A glutamate on a loop of the Streptococcus proline dipeptidase gave this site its character: the starting minibinder packed phenylalanines against it and paired its charge with an arginine. All the structures and outcomes described here are predictions from models, and none was checked by experiment.

Target sequence: SNAMSKLQQILTYLESEKLDVAVVSDPVTINYLTGFYSDPHERQMFLFVLADQEPLLFVPALEVERASSTVSFPVVGYVDSENPWQKIKHALPQLDFKRVAVEFDNLILTKYHGLKTVFETAEFDNLTPRIQRMRLIK

Starting binder, 89 residues: MEELREKFRRRLAEAFREVRELEDEDEILARAAEHRARLFREFKRELREAGINLTLGEVAEEFADVRGAAAYAVGFFTSASAYRPGRRR

That glutamate, target E54, shared its loop with D52 and Q53. The binder's second helix ran past this loop and reached a patch formed by target V76, K87, H90 and A91. Its third helix met target L11, E54, S72 and P74, and a later binder loop contacted target V75 and E65. All edits were in the binder, and each variant was made from the best design so far and compared with it.

## Variant 1: positions 37 and 44

A to T at position 37, with K to T at position 44, gave a variant far inferior by the score. Binder A37 had made a backbone hydrogen bond to target Q53, and binder K44 a salt bridge with target D52. The variant could not be placed reliably on the target. Threonine cannot form that bridge, and its branched side chain suits helices poorly, so either edit may have hurt.

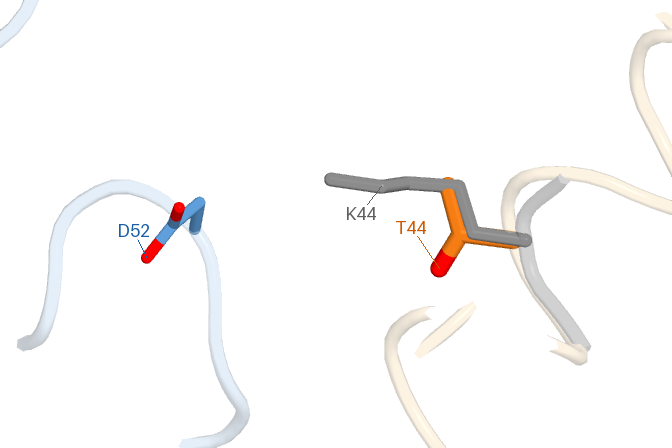
K to T at position 44 beside target D52, with the old side chain gray, the new one orange and the target blue. Throughout, dashed lines are the polar contacts of just the one model drawn; some don't hold up in repeat predictions, and the text doesn't count them.

## Variant 2: positions 29 and 81

The pairing of L to A at position 29 and S to F at position 81 was far inferior by the score. Binder L29 had rested against target V76, K87, H90 and A91, whereas binder S81 only grazed target V75. No dependable arrangement emerged. Alanine would cover less of that patch, although the added ring may also have mattered.

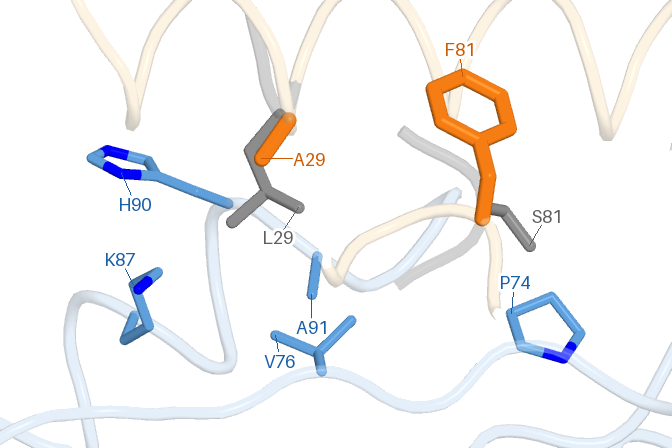
L to A at position 29 and S to F at position 81, with target P74, V76, K87, H90 and A91.

## Variant 3: positions 25 and 64

With E to D at position 25 and A to E at position 64, the design became markedly inferior by the score. Binder E25 had sat near the like charge of target E82, and binder A64 against target S72. The new geometry was uncertain, but aspartate keeps the negative charge, and glutamate may have crowded a spot that suited a methyl group.

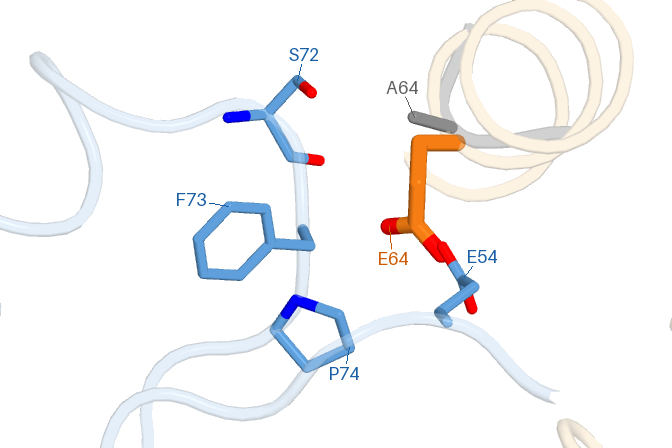
A to E at position 64, overlaid on the earlier pose, with target E54, S72, F73 and P74.

## Variant 4: positions 67 and 84

R to K at position 67 and R to I at position 84 together proved far inferior by the score. Binder R67 had formed a salt bridge with target E54, hydrogen bonded to the backbone of target S72 and leaned on target P74. Binder R84 had paired with target E65. No trustworthy complex was predicted. Lysine probably cannot match the reach of arginine's broad guanidinium group, and isoleucine has no charge to offer.

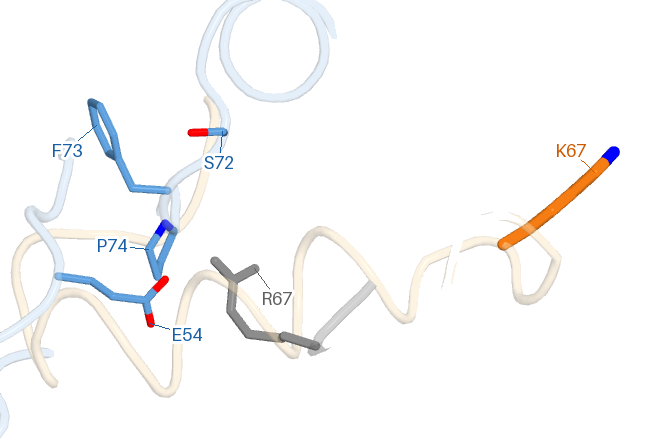
R to K at position 67, overlaid on the earlier pose, with target E54, S72, F73 and P74.

## Variant 5: positions 33 and 57

A variant carrying A to I at position 33 and G to S at position 57 was far inferior by the score. Both original residues had scarcely met the target. Binder I33 now packed against target A91 and P93, and binder S57 hydrogen bonded to target Q8. However, the whole binder shifted: its R84 gained contact with target S68, while its L29 left target A91. The local gains may have come at the expense of the overall fit.

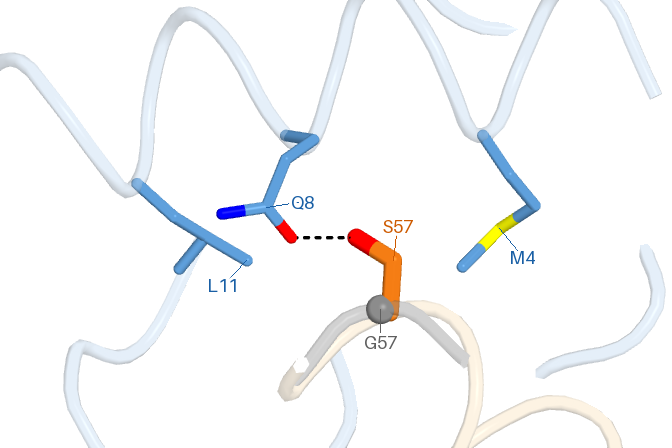
G to S at position 57, with target M4, Q8 and L11.

## Variant 6: positions 40 and 56

F to I at position 40, alongside L to I at position 56, left the design greatly inferior by the score. Binder F40 had lain across target Q53 and E54, and binder L56 against target L11. The variant's placement was unresolved. Both edits preserved hydrophobicity, which suggests that side-chain shape or helix preference mattered.

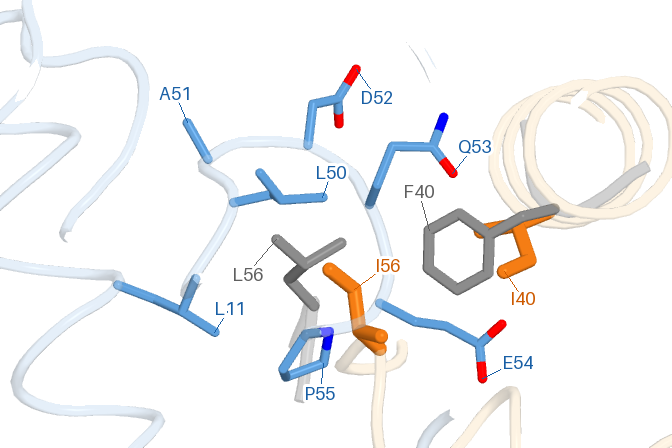
F to I at position 40 and L to I at position 56, overlaid on the earlier pose, with target L11, Q53 and E54.

## Variant 7: positions 29 and 40

Combining L to Y at position 29 with F to W at position 40 produced a design far inferior by the score. The original residues had already packed against the patch around target H90 and the loop at target Q53, respectively. Larger side chains may have overfilled these spots, though there was no reliable structure to confirm it.

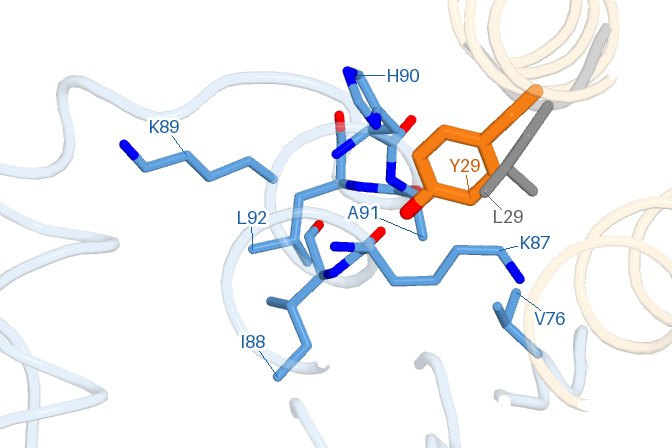
L to Y at position 29, overlaid on the earlier pose, with target V76, K87, H90 and A91.

## Variant 8: positions 63 and 80

After F to L at position 63 and A to V at position 80, the design was inferior by the score. Binder F63 had packed against target E54, but leucine kept no steady contact. Binder A80 had shared a backbone hydrogen bond with target V75, which valine merely brushed. A new contact between binder L56 and target D52 apparently did not compensate.

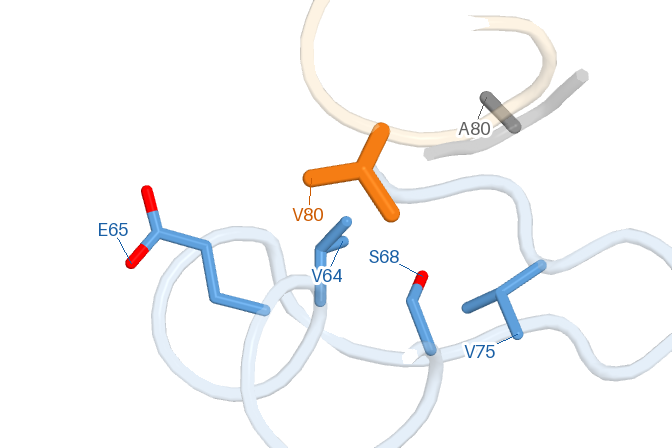
A to V at position 80, with the old binder overlaid on the new pose, near target V64, E65, S68 and V75.

## Variant 9: positions 41 and 79

R to H at position 41 came with S to E at position 79, and the result was far inferior by the score. Binder R41 had only skimmed target Q53, as binder S79 had target V64, S68 and V75. Such light contacts do not explain why the variant lacked a credible pose.

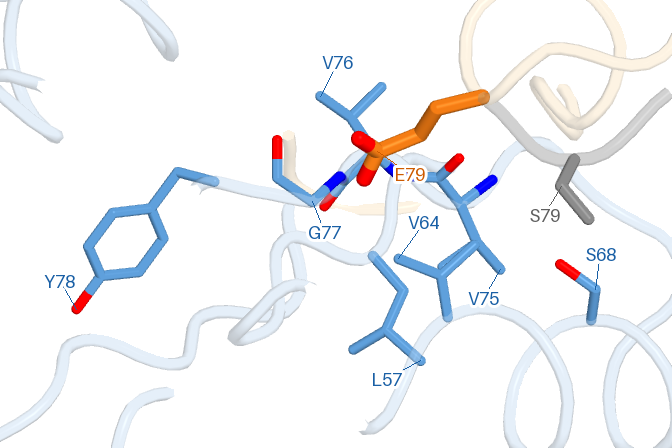
S to E at position 79, overlaid on the earlier pose, with target V64, S68 and V75.

## Variant 10: positions 37 and 56

A to L at position 37 plus L to K at position 56 was inferior by the score, and by a wide margin. Binder A37 had sat close to target Q53, and binder L56 against target L11. The variant found no well-defined position. Leucine may have been too bulky beside the target loop, but its effect cannot be separated from lysine's.

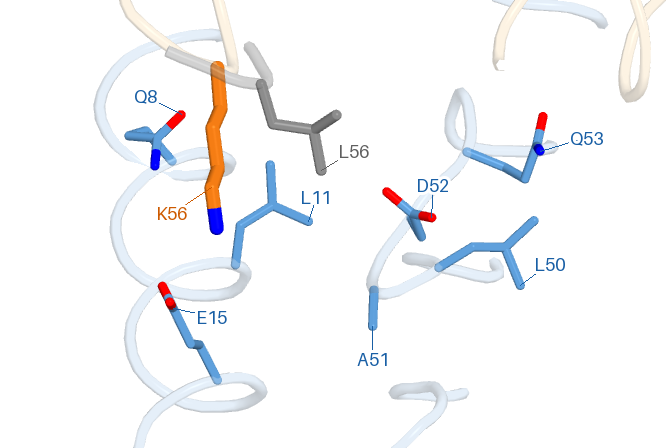
L to K at position 56, overlaid on the earlier pose, with target Q8, L11, E15 and D52.

## Variant 11: positions 25 and 56

The edits E to N at position 25 and L to A at position 56 made the design far inferior by the score. Its docking was uncertain. Asparagine should relieve repulsion from target E82, but any benefit may have been outweighed by shortening the side chain that had reached target L11.

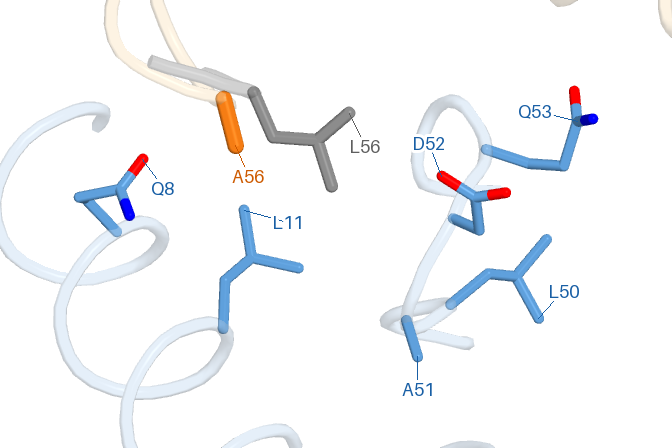
L to A at position 56, overlaid on the earlier pose, with target Q8, L11 and D52.

## Variant 12: positions 29 and 81

L to F at position 29, with S to F at position 81, was inferior by the score. Binder F29 kept leucine's contact with target K87 but lost target V76, H90 and A91. Binder F81 hardly reached target P74 and V75, and binder L56 picked up target D52. Since variant 2 shared the edit at position 81, phenylalanine seemed better tolerated than alanine at position 29, perhaps because it retained some packing.

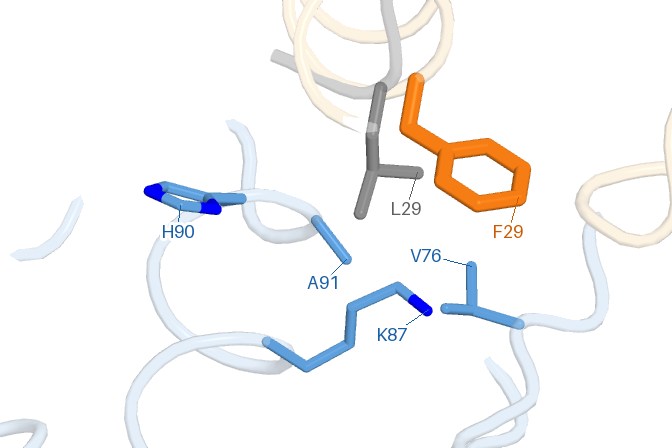
L to F at position 29, with target V76, K87, H90 and A91.

## Variant 13: positions 30 and 40

Introducing A to L at position 30 and F to Y at position 40 gave a design far inferior by the score. Binder A30 had lightly touched target H90, while binder F40 covered target Q53 and E54. The prediction gave no firm placement. Leucine's bulk or an unsatisfied tyrosine hydroxyl could have been responsible.

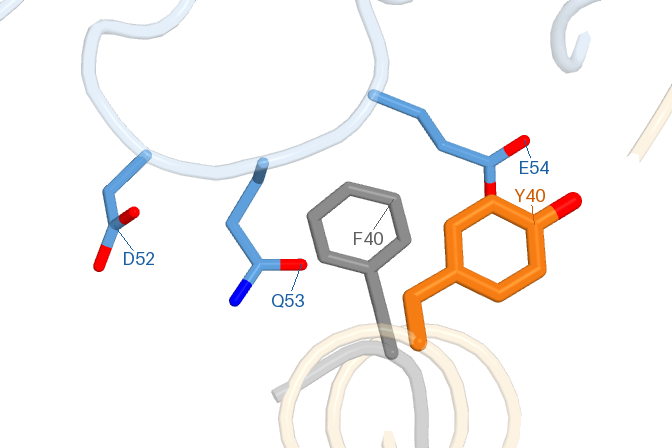
F to Y at position 40, overlaid on the earlier pose, with target D52, Q53 and E54.

## Variant 14: positions 56 and 67

With L to Q at position 56 and R to L at position 67, the variant was greatly inferior by the score. It could not be docked with confidence. Leucine cannot reproduce arginine's bonds to target E54 and S72, and glutamine offers target L11 a more polar partner, so both edits were plausible costs.

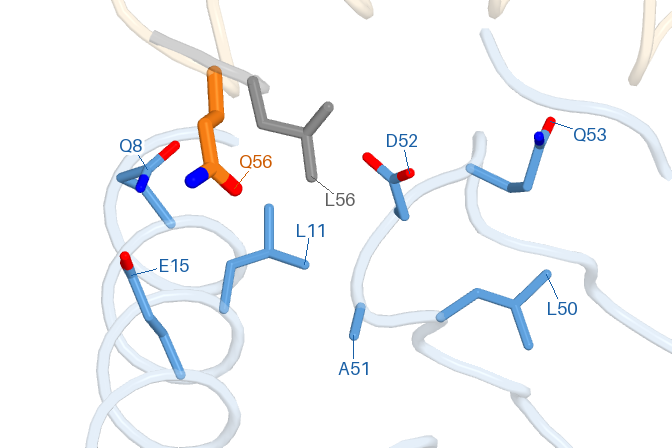
L to Q at position 56, overlaid on the earlier pose, with target Q8, L11 and D52.

## Variant 15: positions 36 and 61

R to L at position 36 and E to M at position 61 jointly came out far inferior by the score. Binder R36 had just reached target Q53, P74 and A91, and binder E61 had grazed target M4. No convincing complex emerged, and these marginal contacts do not say why.

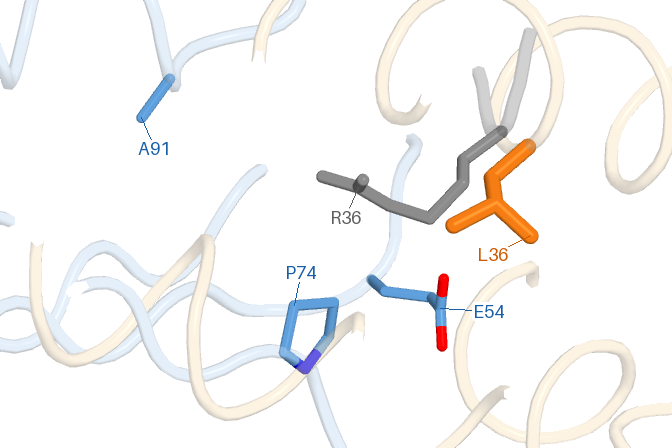
R to L at position 36, overlaid on the earlier pose, with target E54, P74 and A91.

## Variant 16: positions 36 and 87

The variant with R to V at position 36 and R to P at position 87 was far inferior by the score. Binder R36 had made only faint contacts and binder R87 no lasting ones, leaving the uncertain pose unexplained. Losing positive charge near an acidic site is one possibility.

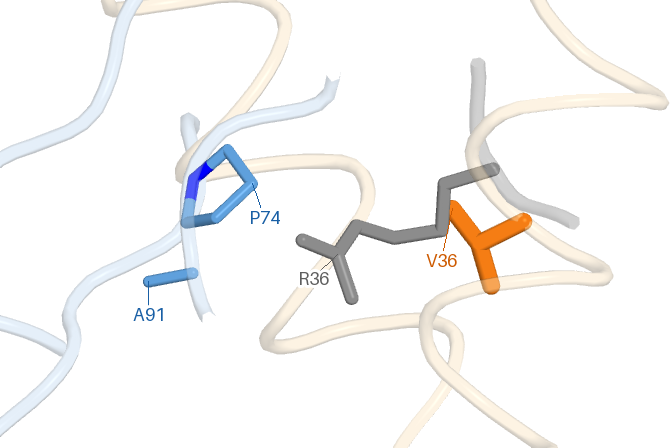
R to V at position 36, overlaid on the earlier pose, with target P74 and A91.

## Variant 17: positions 36 and 64

R to H at position 36, together with A to R at position 64, yielded a design far inferior by the score. Its orientation was unsettled. As in variant 3, a long side chain had replaced the alanine against target S72, which suggests limited room, although the edit at position 36 may have contributed.

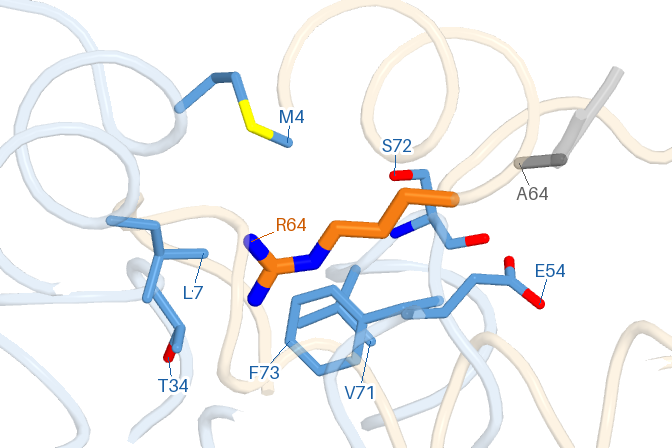
A to R at position 64, overlaid on the earlier pose, with target E54, V71, S72 and F73.

## Variant 18: positions 56 and 57

L to R at position 56, with G to M at position 57, was superior by the score. Binder R56 kept leucine's packing against target L11, added target D52 and hydrogen bonded to the backbone of target A51. Where glycine had hardly made contact, binder M57 lay against target L7, Q8, L11 and P55. Both new residues made backbone hydrogen bonds to target Q8. Elsewhere, binder K44 bonded to the backbone of target D52, binder E58 met target M4, and binder E61 hydrogen bonded to target S72.

Arginine probably suited this boundary between a hydrophobic patch and an acidic loop because its stem can pack while its tip donates hydrogen bonds. Flexible methionine appeared to cover the neighbouring surface. Neither edit was tested alone, and both were carried forward in the new best design so far.

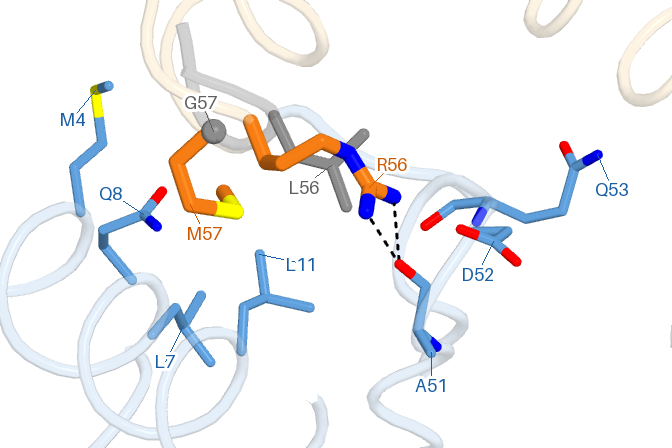
L to R at position 56 and G to M at position 57, with target L7, Q8, L11, A51 and D52.

## Variant 19: positions 44 and 82

Adding K to R at position 44 and A to G at position 82 made the design superior by the score. Binder K44 had hydrogen bonded to the backbone of target D52, whereas arginine formed a salt bridge with its side chain. Binder F40 and R41 also gained contact with target D52. Glycine gave up most of alanine's packing against target P74, and binder E58 left target M4. Closer engagement of the aspartate may have outweighed these losses, though glycine's flexibility could also have helped. Both edits were kept.

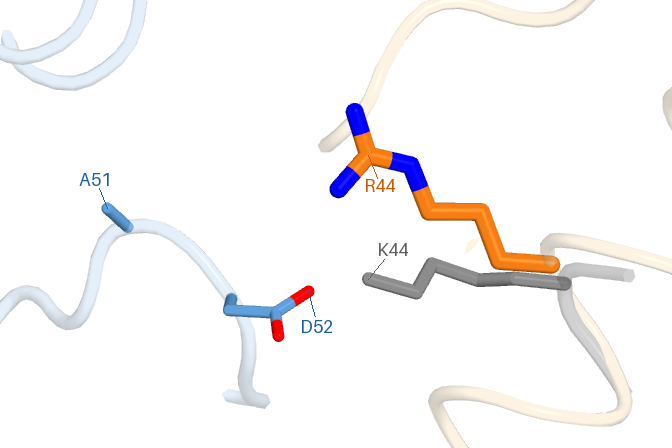
K to R at position 44, with target A51 and D52.

## The resulting design

Variant 19 was the best overall, far superior to the start by the score and with a confidently predicted interface. It differed from the start at binder R44, R56, M57 and G82.

Final binder: MEELREKFRRRLAEAFREVRELEDEDEILARAAEHRARLFREFRRELREAGINLTRMEVAEEFADVRGAAAYAVGFFTSASGYRPGRRR

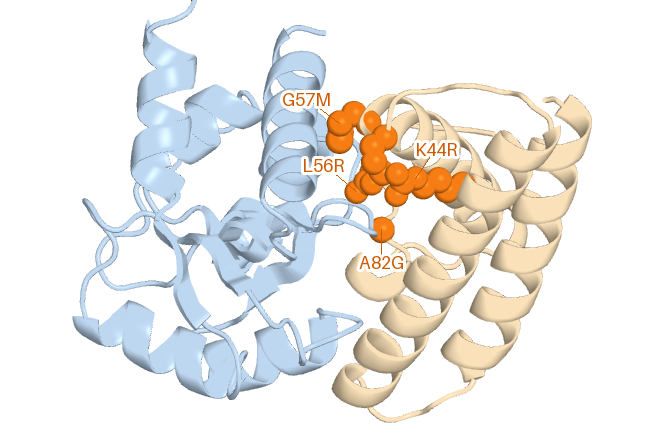
The whole final complex, with the target pale blue, the binder pale orange and side chains that differ from the start as orange spheres.

## What this target wants

The predictions favored arginines around the target's acidic loop: binder R44 paired with target D52, binder R67 with target E54, and binder R56 bonded to the backbone of target L50, A51 and Q53. They also favored phenylalanines at binder positions 40 and 63 against that loop. Hydrophobic packing flanked it, with methionine at binder position 57 on target L7, L11 and P55, and leucine at binder position 29 on the patch around target H90. Binder R84 added hydrogen bonds to the backbone around target S68.

Because the edits came in pairs, the cautions are tentative. The predictions disfavored binder variants that put larger side chains in place of the alanines at positions 30, 33, 37 and 64, replaced L29 or F40, or removed R36 or R67. At position 56, variants with isoleucine, alanine, glutamine or lysine all fared badly, and arginine was favored in the company of M57. Overall, the models preferred small residues where the helices approached the target, and long ones where there was a carboxylate, a backbone carbonyl or an open hydrophobic surface to reach.